# Nanobody replacements against a PIN domain-containing protein

The target is a PIN domain-containing protein from Cyanophyceae.

Target sequence: MKAIFADTFYWIALINSRDTWHLRAIEVSQELSNSPLIISDGIIDELFAYSSKRGDLMRLKVSELYKIFLKDPNIQIIFYTPEIRQKGIDLYEQRPDKGYSLVDCISMVIMKEIGISEVLTNDKHFAQEGFTILFPE

Starting nanobody (the binder), numbered sequentially along the chain: DVQLQESGGGLVQAGGSLRLSCAASGSIFDFFELGWWRQAPGKEREFVARISGYIFIELADSVKGRFTISIDSAENTLALQMNRLKPEDTAVYYCFARDEDDYWGQGTQVTVSS

Folding the sequences together gives this model.
Amino acid sequence: MKAIFADTFYWIALINSRDTWHLRAIEVSQELSNSPLIISDGIIDELFAYSSKRGDLMRLKVSELYKIFLKDPNIQIIFYTPEIRQKGIDLYEQRPDKGYSLVDCISMVIMKEIGISEVLTNDKHFAQEGFTILFPE
Amino acid sequence: DVQLQESGGGLVQAGGSLRLSCAASGSIFDFFELGWWRQAPGKEREFVARISGYIFIELADSVKGRFTISIDSAENTLALQMNRLKPEDTAVYYCFARDEDDYWGQGTQVTVSS
Repeated sequence: MKAIFADTFYWIALINSRDTWHLRAIEVSQELSNSPLIISDGIIDELFAYSSKRGDLMRLKVSELYKIFLKDPNIQIIFYTPEIRQKGIDLYEQRPDKGYSLVDCISMVIMKEIGISEVLTNDKHFAQEGFTILFPE
Repeated sequence: DVQLQESGGGLVQAGGSLRLSCAASGSIFDFFELGWWRQAPGKEREFVARISGYIFIELADSVKGRFTISIDSAENTLALQMNRLKPEDTAVYYCFARDEDDYWGQGTQVTVSS
């Protein structure tokens, strides 16, 4: 089964019912129920940062989502190592004209090292680096 | 105030199937957790199935392989498909939803005859 990287965009779309992409993300999640999902420490940190100032319900949703990441055998968490982080920083420095965040750079490094090409995001930065984004337009 | 209403219960012979539905007065998508619990006479309410974060499905061991939980976005309902029913599945089935608070339906009776 081919693994897919799940960017912060995907998780936010799922948990925030007011997100423009909410219903589309739910539809996609039901279509991809058997595909292994890959996330990283950085995605988790971004989710908690996202929720921190968005009220008690959103904070609860992210905490519960984290528990799901730990329980669901279909979700694999890739923990940052000093090597992976440095490779992400290297990519960040090699693309000075791009607005890539470090989390995006590390996500791209993880995807390349694992050999996965598909990502649950609408972020064209991934497409610029040759990955297939699953929320085009 | 959130209202949950179950439907689809009834009497069925062992080995048969039933599909339960739960409608919410608002959008079913406003809830992070949706599920089904059941209570047989003289017993405590027990977990049957849930969906958390729209992606994580958990089923009680006693119903694994026989029951399927799903969200019907077109109908704005939570569903429980119950196959290969056994007499021990006889219970009142309750819809459960959670946001910041917990919400319960009034229940629907499922009776499985031998």

Every structure and outcome here is computed, and none comes from a binding experiment.

1. Taking the starting nanobody as the reference, what does the CDR2 replacement S52T do? Predicted binding is stronger, and this candidate becomes the reference. Serine only grazes target I68, whereas threonine rests against it, plausibly because its extra methyl group suits that hydrophobic side chain. Binder D99 also gains a salt bridge to target K61.

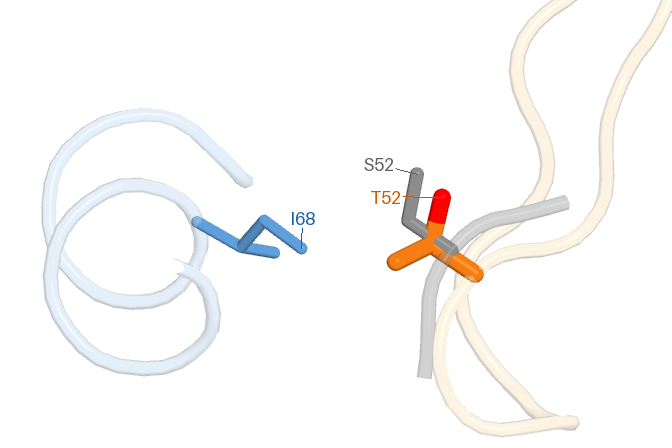
S52T beside target I68, with the old side chain in gray, the new one in orange and target residues in blue. In every panel, a dashed line is a polar contact in that particular model; the text goes by what most predictions agree on, which may be fewer bonds.

2. How does a candidate with F32V in CDR1 and Y54A in CDR2 fare? It is a poorer predicted binder, so the reference stays. Valine keeps target K61 and E64 but trades I15 for L60. Tyrosine lay against target L14, H22 and I26, while alanine merely brushes L14 and I26. The binder shifts and loses its D99 salt bridge. Removing two rings probably leaves gaps, though their effects cannot be separated.

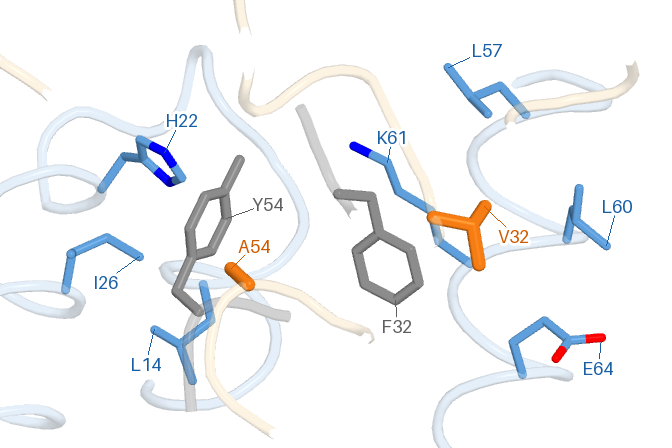
F32V and Y54A with target L14, H22, I26, L57, L60, K61 and E64.

3. What follows from F56R in CDR2? Predicted affinity decreases, and the replacement is dropped. Phenylalanine contacts target I68 and D72; arginine contacts I68 and K71. New hydrogen bonds elsewhere, to target S29 and Q30, do not compensate. A flexible, charged chain may suit this partly hydrophobic spot less well than a phenyl ring.

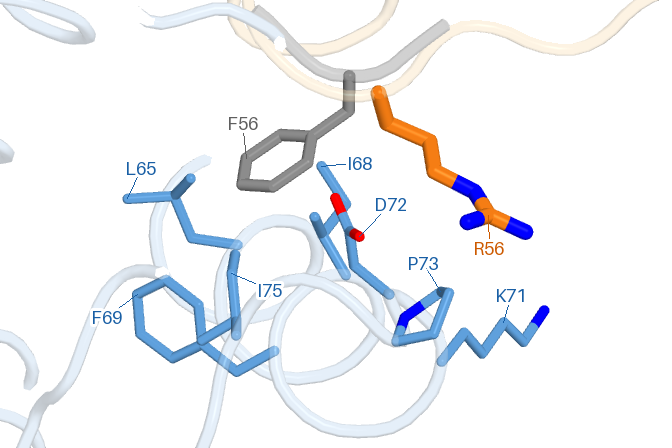
F56R among target residues including I68, K71 and D72.

4. What happens when Y54F removes a hydroxyl from CDR2? The candidate is a better predicted binder and becomes the reference. Both rings lie against target L14, H22 and I26, so the contacts do not explain the gain. Perhaps the hydroxyl is costly to bury in these largely nonpolar surroundings.

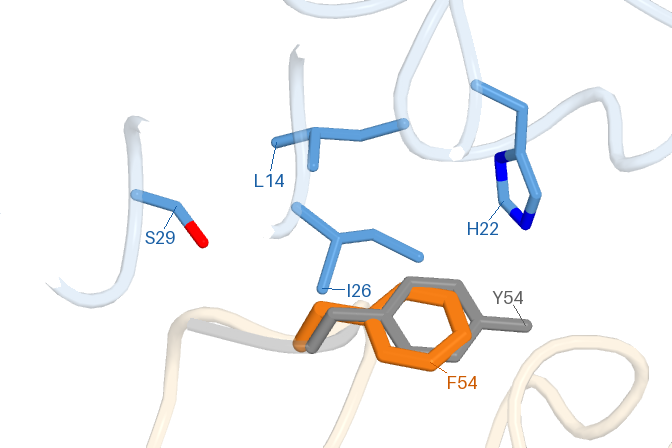
Y54F with target L14, H22, I26 and S29.

5. How do F56L in CDR2 and E100D in CDR3 compare with the reference? Predicted binding is weaker, and neither is kept. Leucine holds on to target I68 but loses D72, while aspartate sits more firmly against target L57 than glutamate did. The lost ring is a plausible cause, but this pair alone cannot establish that.

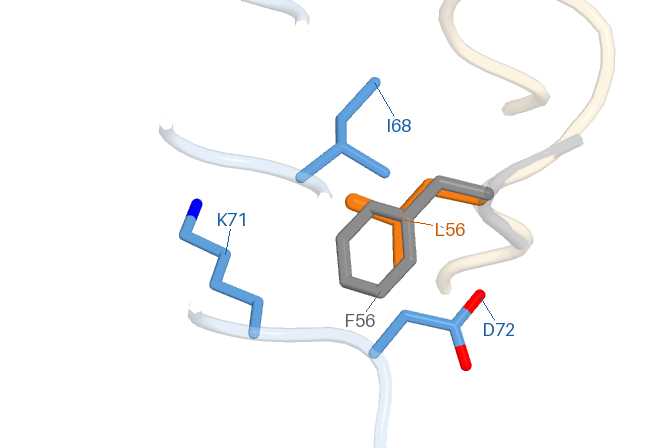
F56L with target I68, K71 and D72.

6. What is the effect of pairing F56W with E58D in CDR2? Predicted affinity decreases, leaving the reference in place. Tryptophan keeps target I68 and D72 and adds K71, and neither acidic residue at binder position 58 makes lasting contact. The salt bridge from binder D99 to target K61 disappears. The bulkier ring may disturb the fit, although E58D could also contribute.

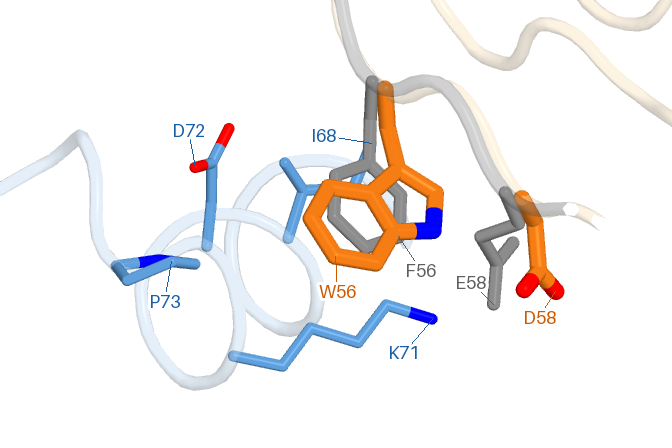
F56W and E58D, shown with target I68, K71, D72 and P73.

7. What comes of G53F in CDR2 together with D99E in CDR3? Predicted binding is stronger, and both replacements enter the reference. Glycine scarcely reached target L14, but phenylalanine nestles against target I15, K61, E64, L65 and I68, while binder F32 gives up I15 and E64. The longer glutamate preserves the salt bridge to target K61 and also reaches L57. Burying the new ring seems the likelier source of the gain, though neither replacement is tested alone.

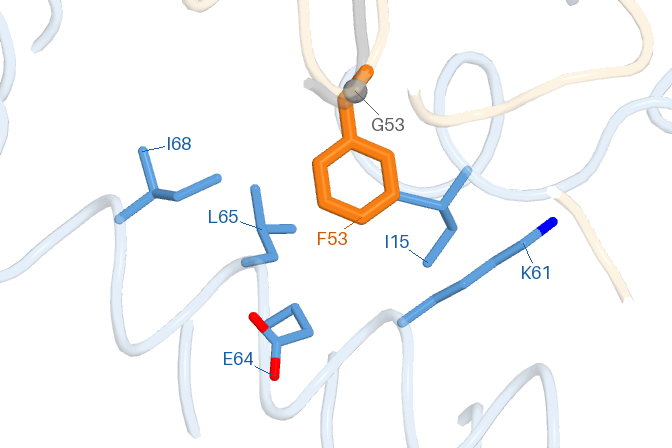
G53F with target I15, K61, E64, L65 and I68.

8. How does the nanobody respond to F32Y in CDR1 plus E58F in CDR2? It becomes a better predicted binder, and both are carried forward. Tyrosine lies against target K61 just as phenylalanine did. Binder position 58, previously without a stable partner, now sets a ring against target I68. In the binder's framework, the I71 backbone and S73 gain hydrogen bonds to target Q30. Added hydrophobic contact may help, but the credit belongs to the pair.

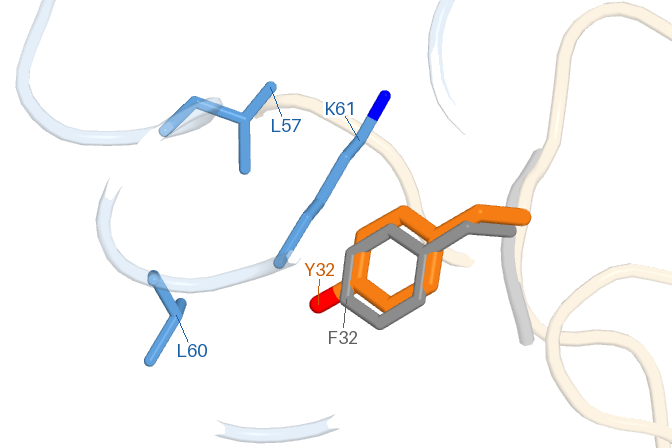
F32Y with target L57, L60 and K61.

9. What does F29L do in CDR1? Predicted affinity is essentially unchanged, so the reference stands. Leucine retains the backbone hydrogen bond to target H22 and the contact with I26, but lets go of L23. Binder S73 also loses its hydrogen bond to target Q30. Neither lost interaction appears essential.

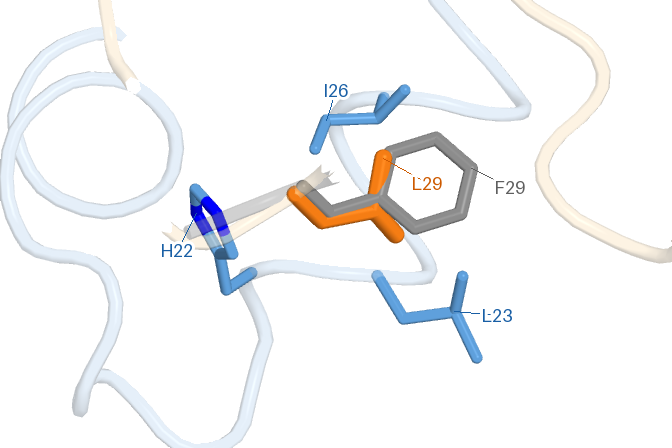
F29L with target H22, L23 and I26.

10. What about Y32M in the same loop? The candidate is a poorer predicted binder and is set aside. Methionine still touches target K61, but both framework hydrogen bonds to target Q30 vanish. A rigid ring may hold the binder in position better than a flexible chain does, an inference consistent with the earlier candidate containing F32V.

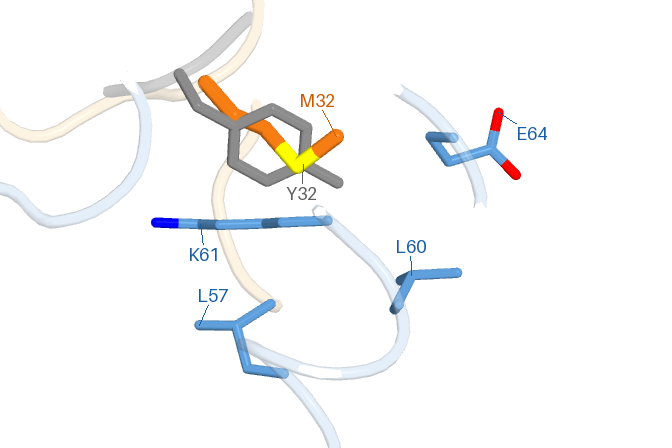
Y32M with target L57, L60, K61 and E64.

11. Where do the CDR2 replacements F54L and I55V lead? Predicted binding is weaker, and both are discarded. Leucine keeps target I26 but loses L14 and H22, while valine keeps target S29 and picks up L14. Binder F56 also loses target F69 and D72, and the binder's I71 backbone releases target Q30. Shrinking these neighbours may unsettle the loop, though neither can be singled out.

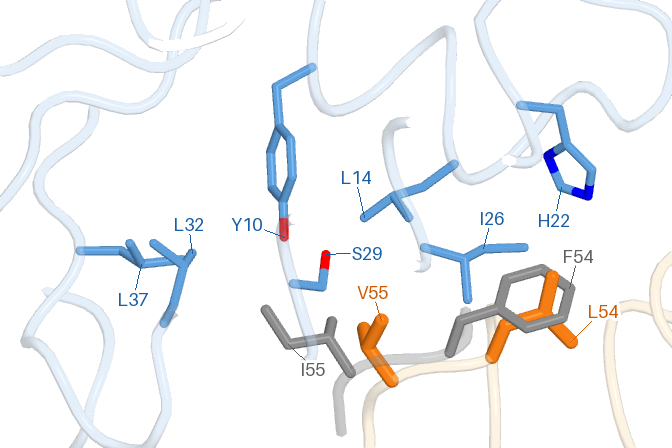
F54L and I55V among target residues including L14, H22, I26 and S29.

12. How does F29M in CDR1 fare? It is about as good a predicted binder as the reference, which is retained. Methionine reproduces phenylalanine's contacts with target L23 and I26 and the backbone hydrogen bond to H22, although binder S73 loses target Q30. An aromatic ring seems unnecessary here.

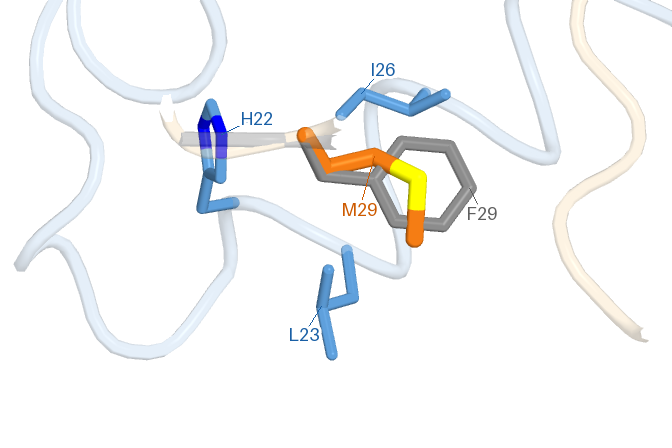
F29M with target H22, L23 and I26.

13. What does F56L do on its own in the current CDR2? Predicted affinity decreases sharply, so phenylalanine stays. In this reference, the ring sits among target W11, L65, I68, F69, D72 and I75, and leucine keeps only I68. With arginine and tryptophan also featuring in poorer predicted binders, this mostly hydrophobic pocket appears to suit the size and shape of a phenyl ring.

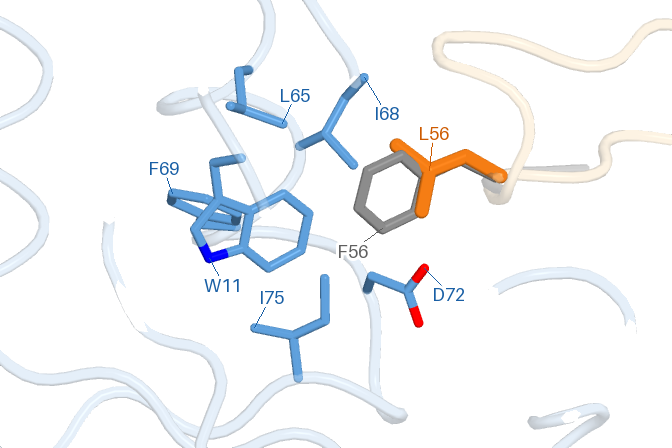
F56L with target W11, L65, I68, F69, D72 and I75.

14. What happens when F29N puts a polar side chain into CDR1? Predicted binding holds about level, and the reference is unchanged. Asparagine still meets target L23 and I26 and keeps the backbone hydrogen bond to H22, while binder S73 again loses target Q30. A bond made through the backbone needs no particular side chain, which may explain the tolerance.

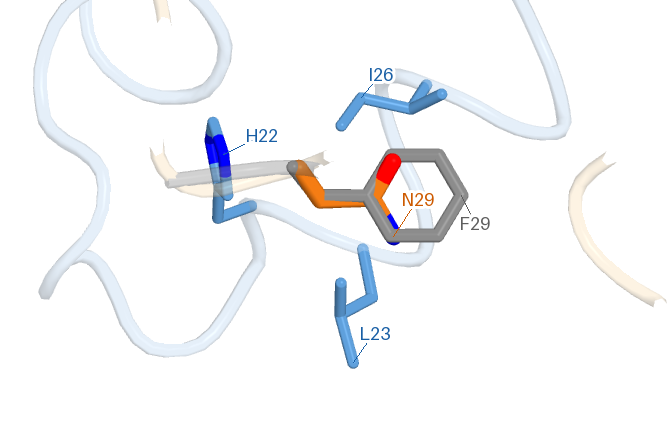
F29N with target H22, L23 and I26.

15. What is the result of F54K in CDR2? This candidate is a poorer predicted binder and is not kept. Lysine forms a hydrogen bond to target H22 and still touches I26, but loses L14. Binder F29 loses its own bond to target H22, and binder F56 slips away from target F69 and D72. As the alanine and leucine candidates also suggest, a broad ring probably covers this patch best.

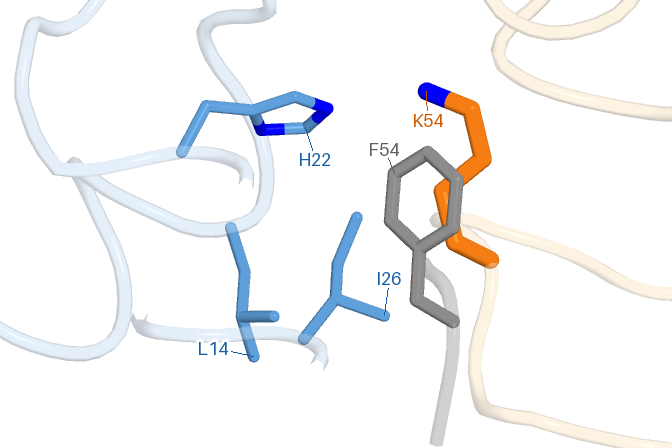
F54K with target L14, H22 and I26.

16. What does lengthening a CDR1 side chain with D30E do? Predicted affinity stays much the same, and the reference remains. Both aspartate and glutamate only skim target S17. The charge is conserved and the extra reach finds no new partner, which probably explains the result.

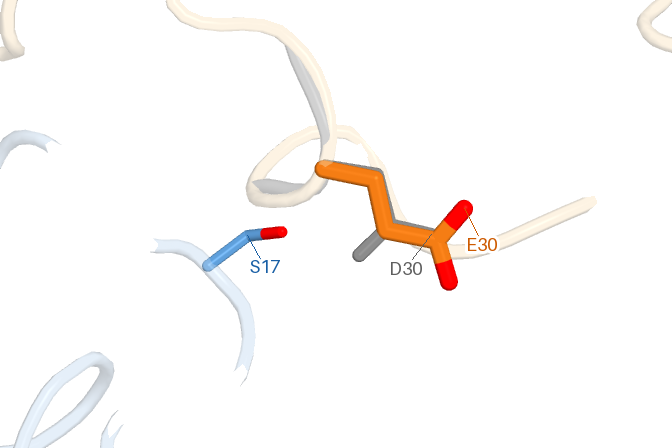
D30E beside target S17.

17. How do F29V in CDR1 and E99L in CDR3 fare together? Predicted binding is about equal to that of the reference, so neither is adopted. Valine keeps target I26 and the backbone hydrogen bond to H22, and leans on H22 instead of L23. Leucine keeps target L57 but cannot form the salt bridge to K61. Binder F58 also loses target I68, and binder S73 loses target Q30. These interactions may be dispensable, unless the two replacements offset each other.

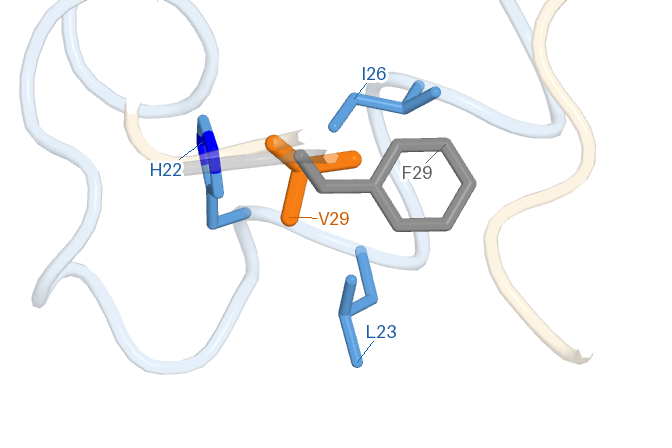
F29V with target H22, L23 and I26.

The best design overall is candidate 8, which carries F32Y, S52T, G53F, Y54F, E58F and D99E. It is a far better predicted binder than the starting nanobody, and its interface is modelled with confidence.

Final sequence: DVQLQESGGGLVQAGGSLRLSCAASGSIFDFYELGWWRQAPGKEREFVARITFFIFIFLADSVKGRFTISIDSAENTLALQMNRLKPEDTAVYYCFAREEDDYWGQGTQVTVSS

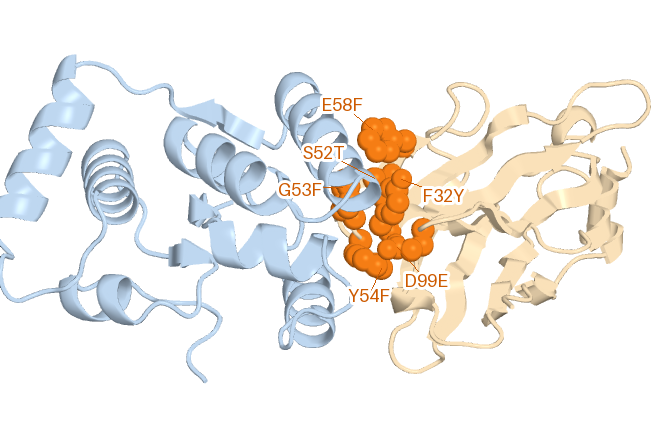
The whole final complex, with the target in pale blue, the binder in pale orange and side chains that differ from the start as orange spheres.

Against this target, the predictions favor an aromatic CDR2 laid across largely hydrophobic helical surfaces. The clearest preferences are for binder F56 in the pocket around target W11, L65, I68, F69 and I75, and binder F54 over target L14, H22 and I26. Binder F53, beside target I15 and L65, adds a broad contact, although it arrives as part of a pair. Threonine is favored over serine at binder position 52, next to target I68, and a ring is favored at binder position 32, against target K61.

Binder F58 and the E99 salt bridge belong to the best design, but their individual value is uncertain. Binder position 29 accepts aromatic, aliphatic and polar side chains, all preserving the backbone bond to target H22, and position 30 accepts either acidic residue. The predictions argue against methionine at binder position 32 and, above all, against exchanging the phenyl rings at 54 and 56 for smaller or positively charged side chains.